The target is a phosphotyrosine protein phosphatase I domain-containing protein from unclassified Candidatus Rokubacteria.

Target sequence: MNFLFVCTGNVSRSPAAEAVFQDLTSGRYGIRSAGISRFCPRPLSRDDVGWADVVAVMEGDHRAFIVERWPDAASKVRVLEIEDRYHRHDPVLLRLLEAKLGTLLAEIEGGGMIGT

Starting antibody Fv, with heavy (HC) and light (LC) chains each numbered sequentially: VH: EVQLVESGGGLVQPGGSLRLSCAASGFTDKYGSDNWVRQAPGKGLEWVGEIIDISDFPTTHYAESVKGRFTISRDDSKNSLYLQMNSLKTEDTAVYYCAREEDYIPRASSRRGRGDPWGQGTTVTVSS VL: DIVMTQTPLSLSVTPGQPASISCKSSQSLDNDNYPIQLNWVLQKPGQSPQRLIYEVSNRASGVPDRFSGSGSGTDFTLKISRVEAEDVGVYYCMQNRKPRTFGQGTKLEIK

Folding the sequences together gives this model.
Amino acid sequence: MNFLFVCTGNVSRSPAAEAVFQDLTSGRYGIRSAGISRFCPRPLSRDDVGWADVVAVMEGDHRAFIVERWPDAASKVRVLEIEDRYHRHDPVLLRLLEAKLGTLLAEIEGGGMIGT
Amino acid sequence: EVQLVESGGGLVQPGGSLRLSCAASGFTDKYGSDNWVRQAPGKGLEWVGEIIDISDFPTTHYAESVKGRFTISRDDSKNSLYLQMNSLKTEDTAVYYCAREEDYIPRASSRRGRGDPWGQGTTVTVSS
Amino acid sequence: DIVMTQTPLSLSVTPGQPASISCKSSQSLDNDNYPIQLNWVLQKPGQSPQRLIYEVSNRASGVPDRFSGSGSGTDFTLKISRVEAEDVGVYYCMQNRKPRTFGQGTKLEIK
Repeated sequence: MNFLFVCTGNVSRSPAAEAVFQDLTSGRYGIRSAGISRFCPRPLSRDDVGWADVVAVMEGDHRAFIVERWPDAASKVRVLEIEDRYHRHDPVLLRLLEAKLGTLLAEIEGGGMIGT
Repeated sequence: EVQLVESGGGLVQPGGSLRLSCAASGFTDKYGSDNWVRQAPGKGLEWVGEIIDISDFPTTHYAESVKGRFTISRDDSKNSLYLQMNSLKTEDTAVYYCAREEDYIPRASSRRGRGDPWGQGTTVTVSS
Repeated sequence: DIVMTQTPLSLSVTPGQPASISCKSSQSLDNDNYPIQLNWVLQKPGQSPQRLIYEVSNRASGVPDRFSGSGSGTDFTLKISRVEAEDVGVYYCMQNRKPRTFGQGTKLEIK
């Protein structure tokens, strides 16, 4: 099962989510991160969206970007609601991610997409 | 509204060095590209290079004609962009402009300025 | 590098008449992820450049509606429906891939 984390710049929230999720899952899932800014180091691609079984985004704007370009992906997008205001290693960001990704993981493993 | 002001131009001999500055007044979004563009006397516009500074490790790109001689940097605390020019040639004689290119991102509640501002320019003359 | 070719390089237009400037790119500027990054820039006599049109067809703030842009792929056009004396200057198209490149410029004069 493959997870894609998306924020705007791919420098703070989505790399932090990648690291936190790697730890929560002990590496048993595929994990990528990307950004929707055309100036970011790893811009989101069609191949990333196709590769992912779950696309976890930080804001509604990220979901809107994805759904506009790839409407078939809408059902696999989850919005974490994490603002663009944290440095990558900010302890507040890490705690938010631990809580929100823990909930997401429980939903997925508890009978969501994993049972397919 | 963002305004850009270049400074540091002047007369310099071939092989010399010069540092240009571009000060921004007003707020600039971190998702964008800061550019240098030049115009030789009586000629068109030529892109010189850019800095994209959305992380701790900014990315730079340069036109082939200046690669290895020019360096772009940014100081976020001063909201300023710099062009360090080394090994100057007579062909580098131009008016140098800074310009900002905004990122286009769909935002549900955000209103973004649609100006990609240009500065007024600073003149560099490279001659013996 | 993407070469941007403007035609004509010079225009002399009677006030009130239309003008049209063509910009052709050596490669398609189409993009699946983002709006096409094709801009028009005007440099009036003695002034710095300023953006006229962004993303092919959007007028920058303060630009009169007599200016319009269109195109896709490799072919782009700037039109002025009724040329006025204040429209004199040099018009450049610009693409935003790396390296960023400009057309040669089109000088617009009043006849």

Every structure and binding effect described here is a computed prediction, not a measurement.

## Variant 1: HC K30N/I54V

In the starting design, our first template, HC K30 forms a salt bridge with target D84, and HC I54 rests against target C40. Predicted binding is reduced. HC N30 finds no lasting partner, HC V54 lies against target G9, and HC Y31 loses its own contact with that glycine. The missing charge pair is a likely cost, though either swap could contribute.

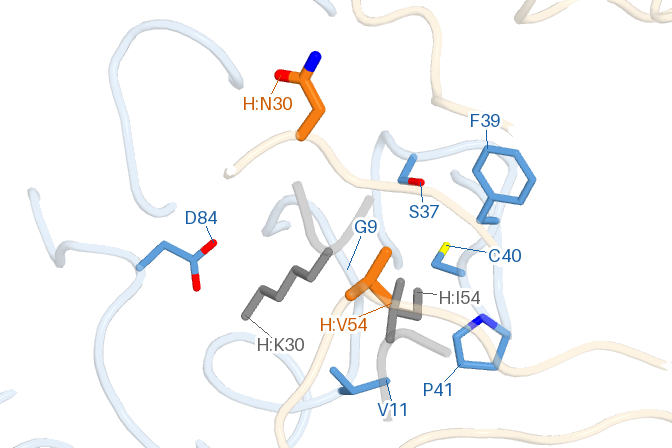
HC K30N/I54V near target G9, C40 and D84, with old side chains gray, new ones orange and target residues blue. Each close-up shows one of several predicted models, with close polar atoms joined by dashes; some don't hold up in repeat predictions, and the text doesn't count them.

## Variant 2: HC S33W/I54V/S55Y

HC S33, I54 and S55 touch target F39, C40 and V11, respectively. The combination is predicted to be very harmful. No reliable pose emerges, so we can only guess that large rings crowd spaces that suited serine.

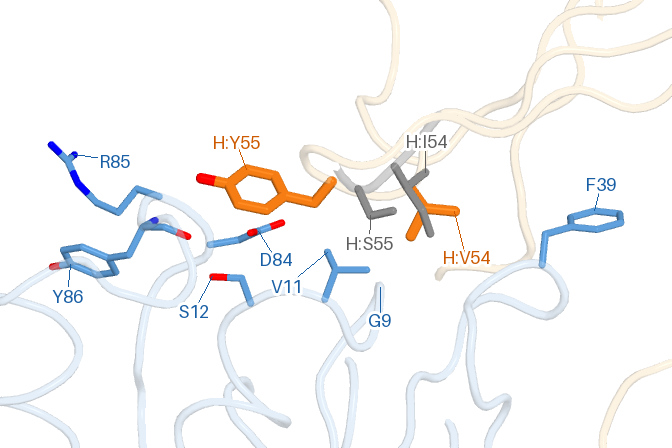
HC I54V/S55Y with target G9, V11, F39 and D84.

## Variant 3: HC Y31Q

HC Y31 lies against target T8 and G9 and hydrogen-bonds to target D84. This swap alone sharply reduces predicted binding and leaves the antibody's placement uncertain. Glutamine can still form hydrogen bonds, so tyrosine's flat ring and reach probably matter.

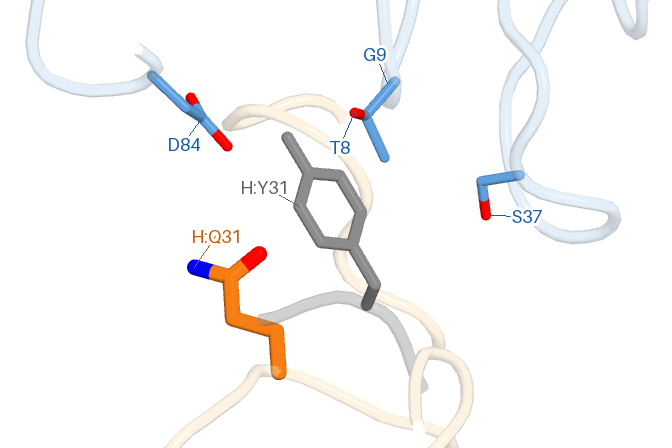
HC Y31Q laid onto the template's pose, beside target T8, G9 and D84.

## Variant 4: HC S33G and LC N33G

HC S33 touches target F39. LC N33 hydrogen-bonds to the backbone of target L44 and, through its own backbone, to target R69. The pair is predicted to be harmful.

Both glycines only graze the target. Despite new packing elsewhere, target R38 loses its salt bridge to HC D103 and its contact with LC Y34. Removing the side chains may loosen both loops.

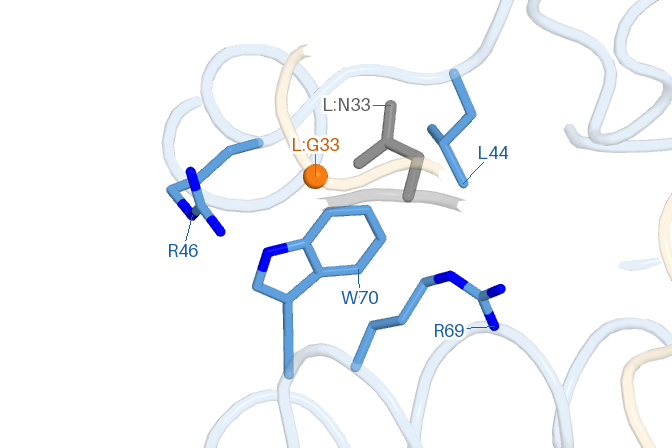
LC N33G among target L44, R46 and R69.

## Variant 5: LC N33V

LC N33, with its hydrogen bonds to target L44 and R69, now becomes valine. Predicted binding is improved, and this becomes the template.

Valine gives up the bond to target L44, keeps the backbone bond to R69 and nestles against F65 and W70. HC I54 also picks up target V11. A compact hydrophobic side chain seems to suit the aromatic patch better than an amide does.

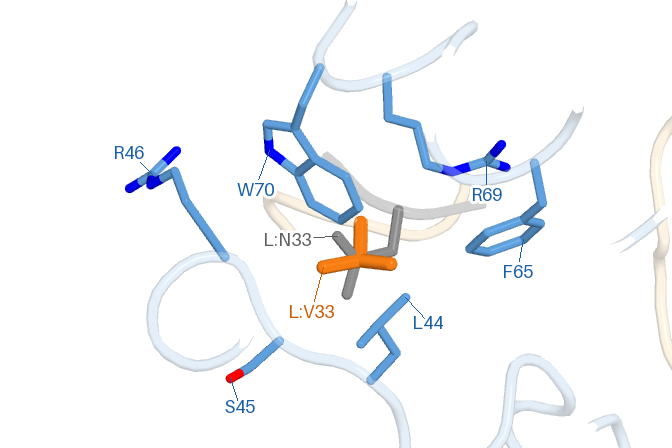
LC N33V beside target L44, F65, R69 and W70.

## Variant 6: HC Y31W/D103I and LC D32K

HC Y31 engages target T8, G9 and D84. HC D103 touches target S37 and F39, hydrogen-bonds to S37 and the R38 backbone, and pairs with R38's charge. LC D32 forms a salt bridge with target R46.

Predicted binding is greatly reduced, with no dependable pose. Removing acids that face arginines is a plausible cause, especially when one becomes positive, but the larger ring may also fit poorly.

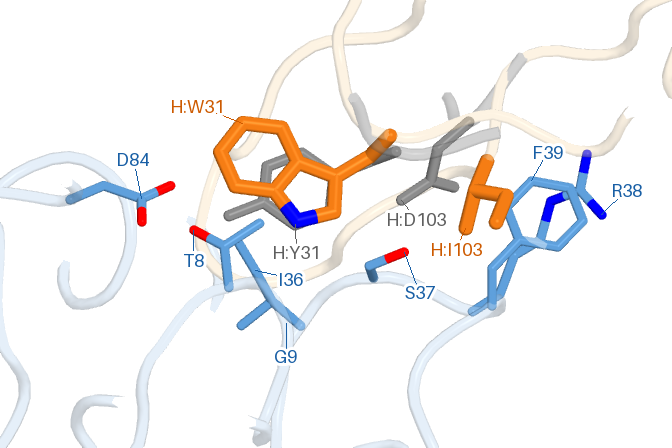
HC Y31W/D103I laid onto the template's pose, near target T8, S37, R38 and D84.

## Variant 7: HC S55T/D103Y

HC S55 now only brushes target V11 and S12, while HC D103 holds target S37, R38 and F39. These swaps are predicted to be strongly harmful, and the complex has no clear arrangement. Suspicion again falls on losing the aspartate's polar network, although that change is not isolated.

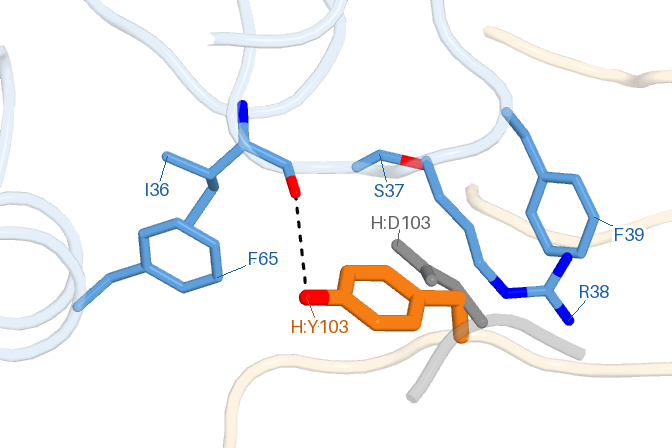
HC D103Y with target S37, R38 and F39.

## Variant 8: HC S33F/P106H and LC V33Q

HC S33 sits against target F39, HC P106 against target F65, and LC V33 against target F65 and W70, with its backbone bonded to R69. Predicted binding is severely reduced. There is no trustworthy pose to explain why, but crowding near target F39 and added polarity at the aromatic patch are both candidates.

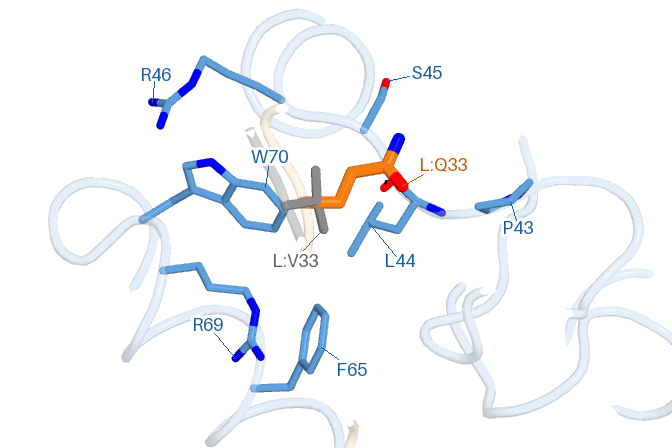
LC V33Q near target F65, R69 and W70.

## Variant 9: HC G32P/S55D

HC G32 makes glancing contact with target F39, as HC S55 does with target V11 and S12. Together the swaps are predicted to be harmful.

HC P32 settles against target F39 and HC D55 against target V11, but the new acid sits near target D84. HC K30 loses its salt bridge, and HC Y31 its packing against target T8 and G9. Charge repulsion or a proline-distorted loop could outweigh the contacts gained here and elsewhere.

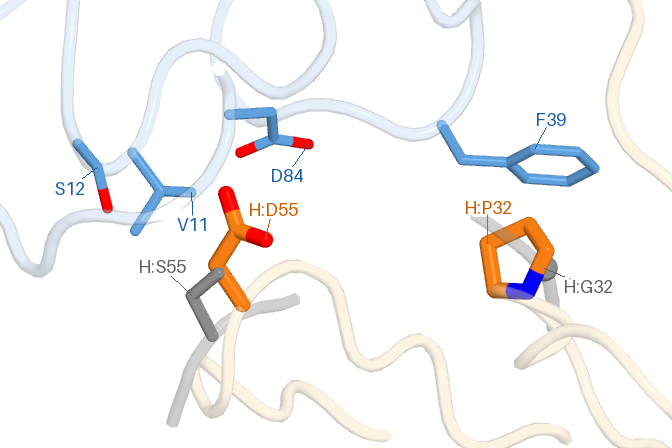
HC G32P/S55D with target V11, F39 and D84.

## Variant 10: HC S55Q and LC N96S

HC S55 skims target V11 and S12, and LC N96 hardly reaches target R38. The pair is predicted to be helpful, and both swaps join the template.

HC Q55 leans on target V11 and hydrogen-bonds to D84, while LC S96 stays marginal. Glutamine's length and neutral amide plausibly let it engage the acid without repulsion, though the two swaps' effects cannot be separated.

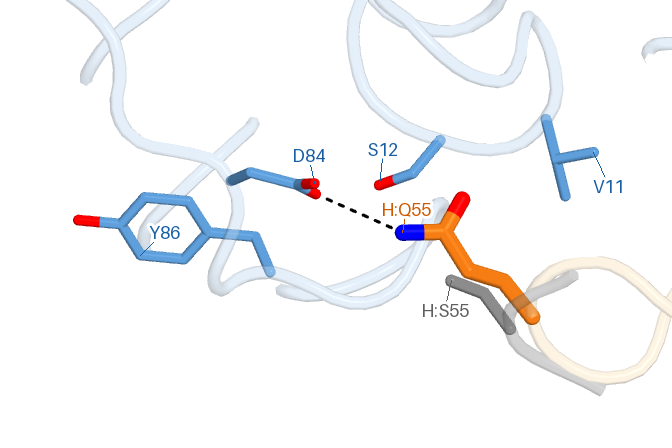
HC S55Q beside target V11, S12 and D84.

## Variant 11: HC S109R and LC Y34W/R97Q

LC Y34 spreads over target I36, S37, R38, P43 and F65 and hydrogen-bonds to the I36 backbone. HC S109 and LC R97 have no consistent target partner. Predicted binding is improved, so all three swaps carry forward.

LC W34 keeps tyrosine's contacts and adds target L44, and LC D32 gains packing against target R46. The broader ring may fill this surface better while still donating a hydrogen bond. The other new residues remain out of steady contact but could act indirectly.

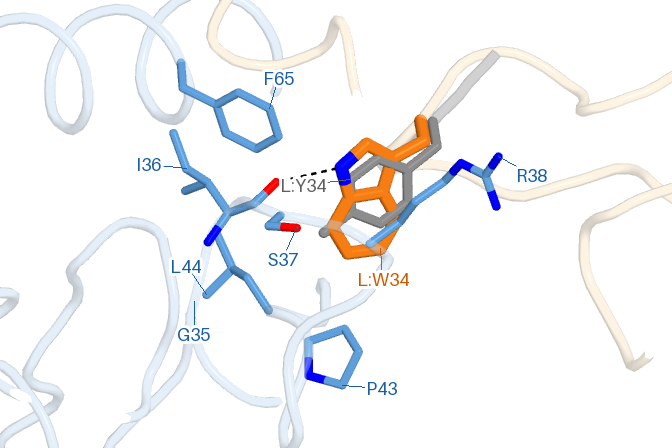
LC Y34W among target I36, R38, P43, L44 and F65.

## Variant 12: HC I105V

HC I105 only grazes target I36 in this template. Predicted binding is essentially unchanged, and the template keeps isoleucine. Valine brushes target T8 and S37 just as lightly, suggesting that neither side chain contributes much.

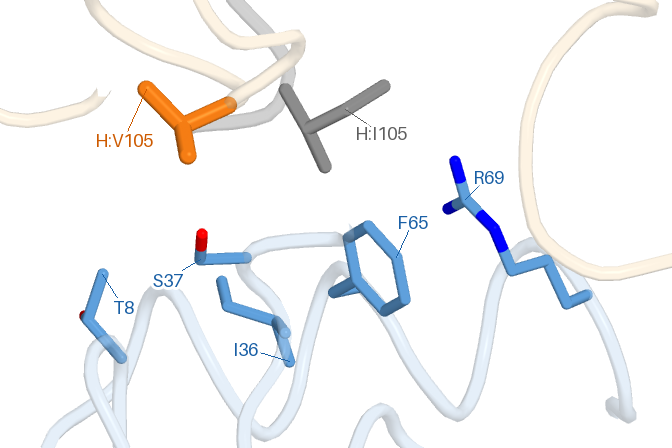
HC I105V near target T8, I36 and S37.

## Variant 13: HC I52E/I54F/E101Q

All three original residues touch target F39. HC I54 also covers target G9, V11 and C40, and HC E101 forms a salt bridge with target R38. The set is predicted to be very harmful.

HC Q101 loses both partners, HC E52 puts a charge against target F39, and HC F54 trades target G9 for S37. HC F57 also loses target P41. The broken salt bridge and an acid in hydrophobic surroundings are likely costs, but neither is tested alone.

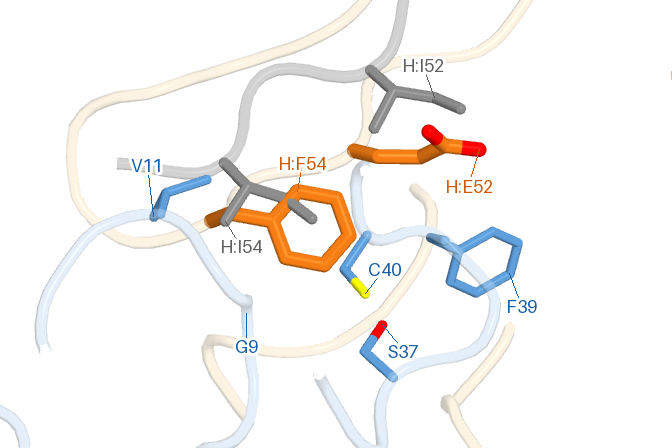
HC I52E/I54F with target V11, F39 and C40.

## Variant 14: HC F57Y

HC F57 rests on target V11 and P41. The swap is predicted to be harmless, with no clear gain, so phenylalanine stays. Tyrosine keeps target V11 but loses P41, hinting that this proline contact is dispensable.

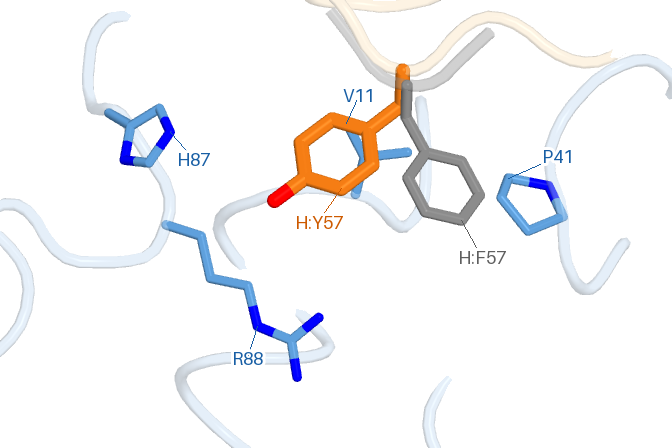
HC F57Y beside target V11 and P41.

## What this target wants

The best design is variant 11, with predicted binding greatly improved over the start and a confidently modelled interface. It carries HC S55Q/S109R and LC N33V/Y34W/N96S/R97Q.

Final sequence: VH: EVQLVESGGGLVQPGGSLRLSCAASGFTDKYGSDNWVRQAPGKGLEWVGEIIDIQDFPTTHYAESVKGRFTISRDDSKNSLYLQMNSLKTEDTAVYYCAREEDYIPRARSRRGRGDPWGQGTTVTVSS VL: DIVMTQTPLSLSVTPGQPASISCKSSQSLDNDVWPIQLNWVLQKPGQSPQRLIYEVSNRASGVPDRFSGSGSGTDFTLKISRVEAEDVGVYYCMQSQKPRTFGQGTKLEIK

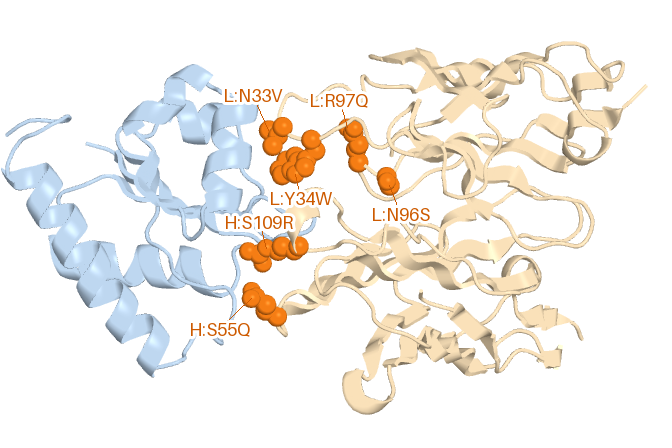
The final complex, with the target pale blue, the binder pale orange and side chains that differ from the start as orange spheres.

The predictions favor a compact hydrophobic residue at LC 33, against target F65 and W70, and a broad, hydrogen-bonding ring at LC 34. Around target D84, they favor tyrosine at HC 31, a positive charge at HC 30 and a neutral hydrogen-bond donor at HC 55. Around target R38 and F39, they favor acids at HC 101 and 103, aliphatic side chains at HC 52 and 54, and serine at HC 33. Of these preferences, only those at LC 33 and HC 31 rest on single swaps.

HC 57 and 105 tolerate conservative changes. The predictions argue against removing the acids that face target arginines, placing an acid beside target D84 or at HC 52, and putting bulky rings at HC 33.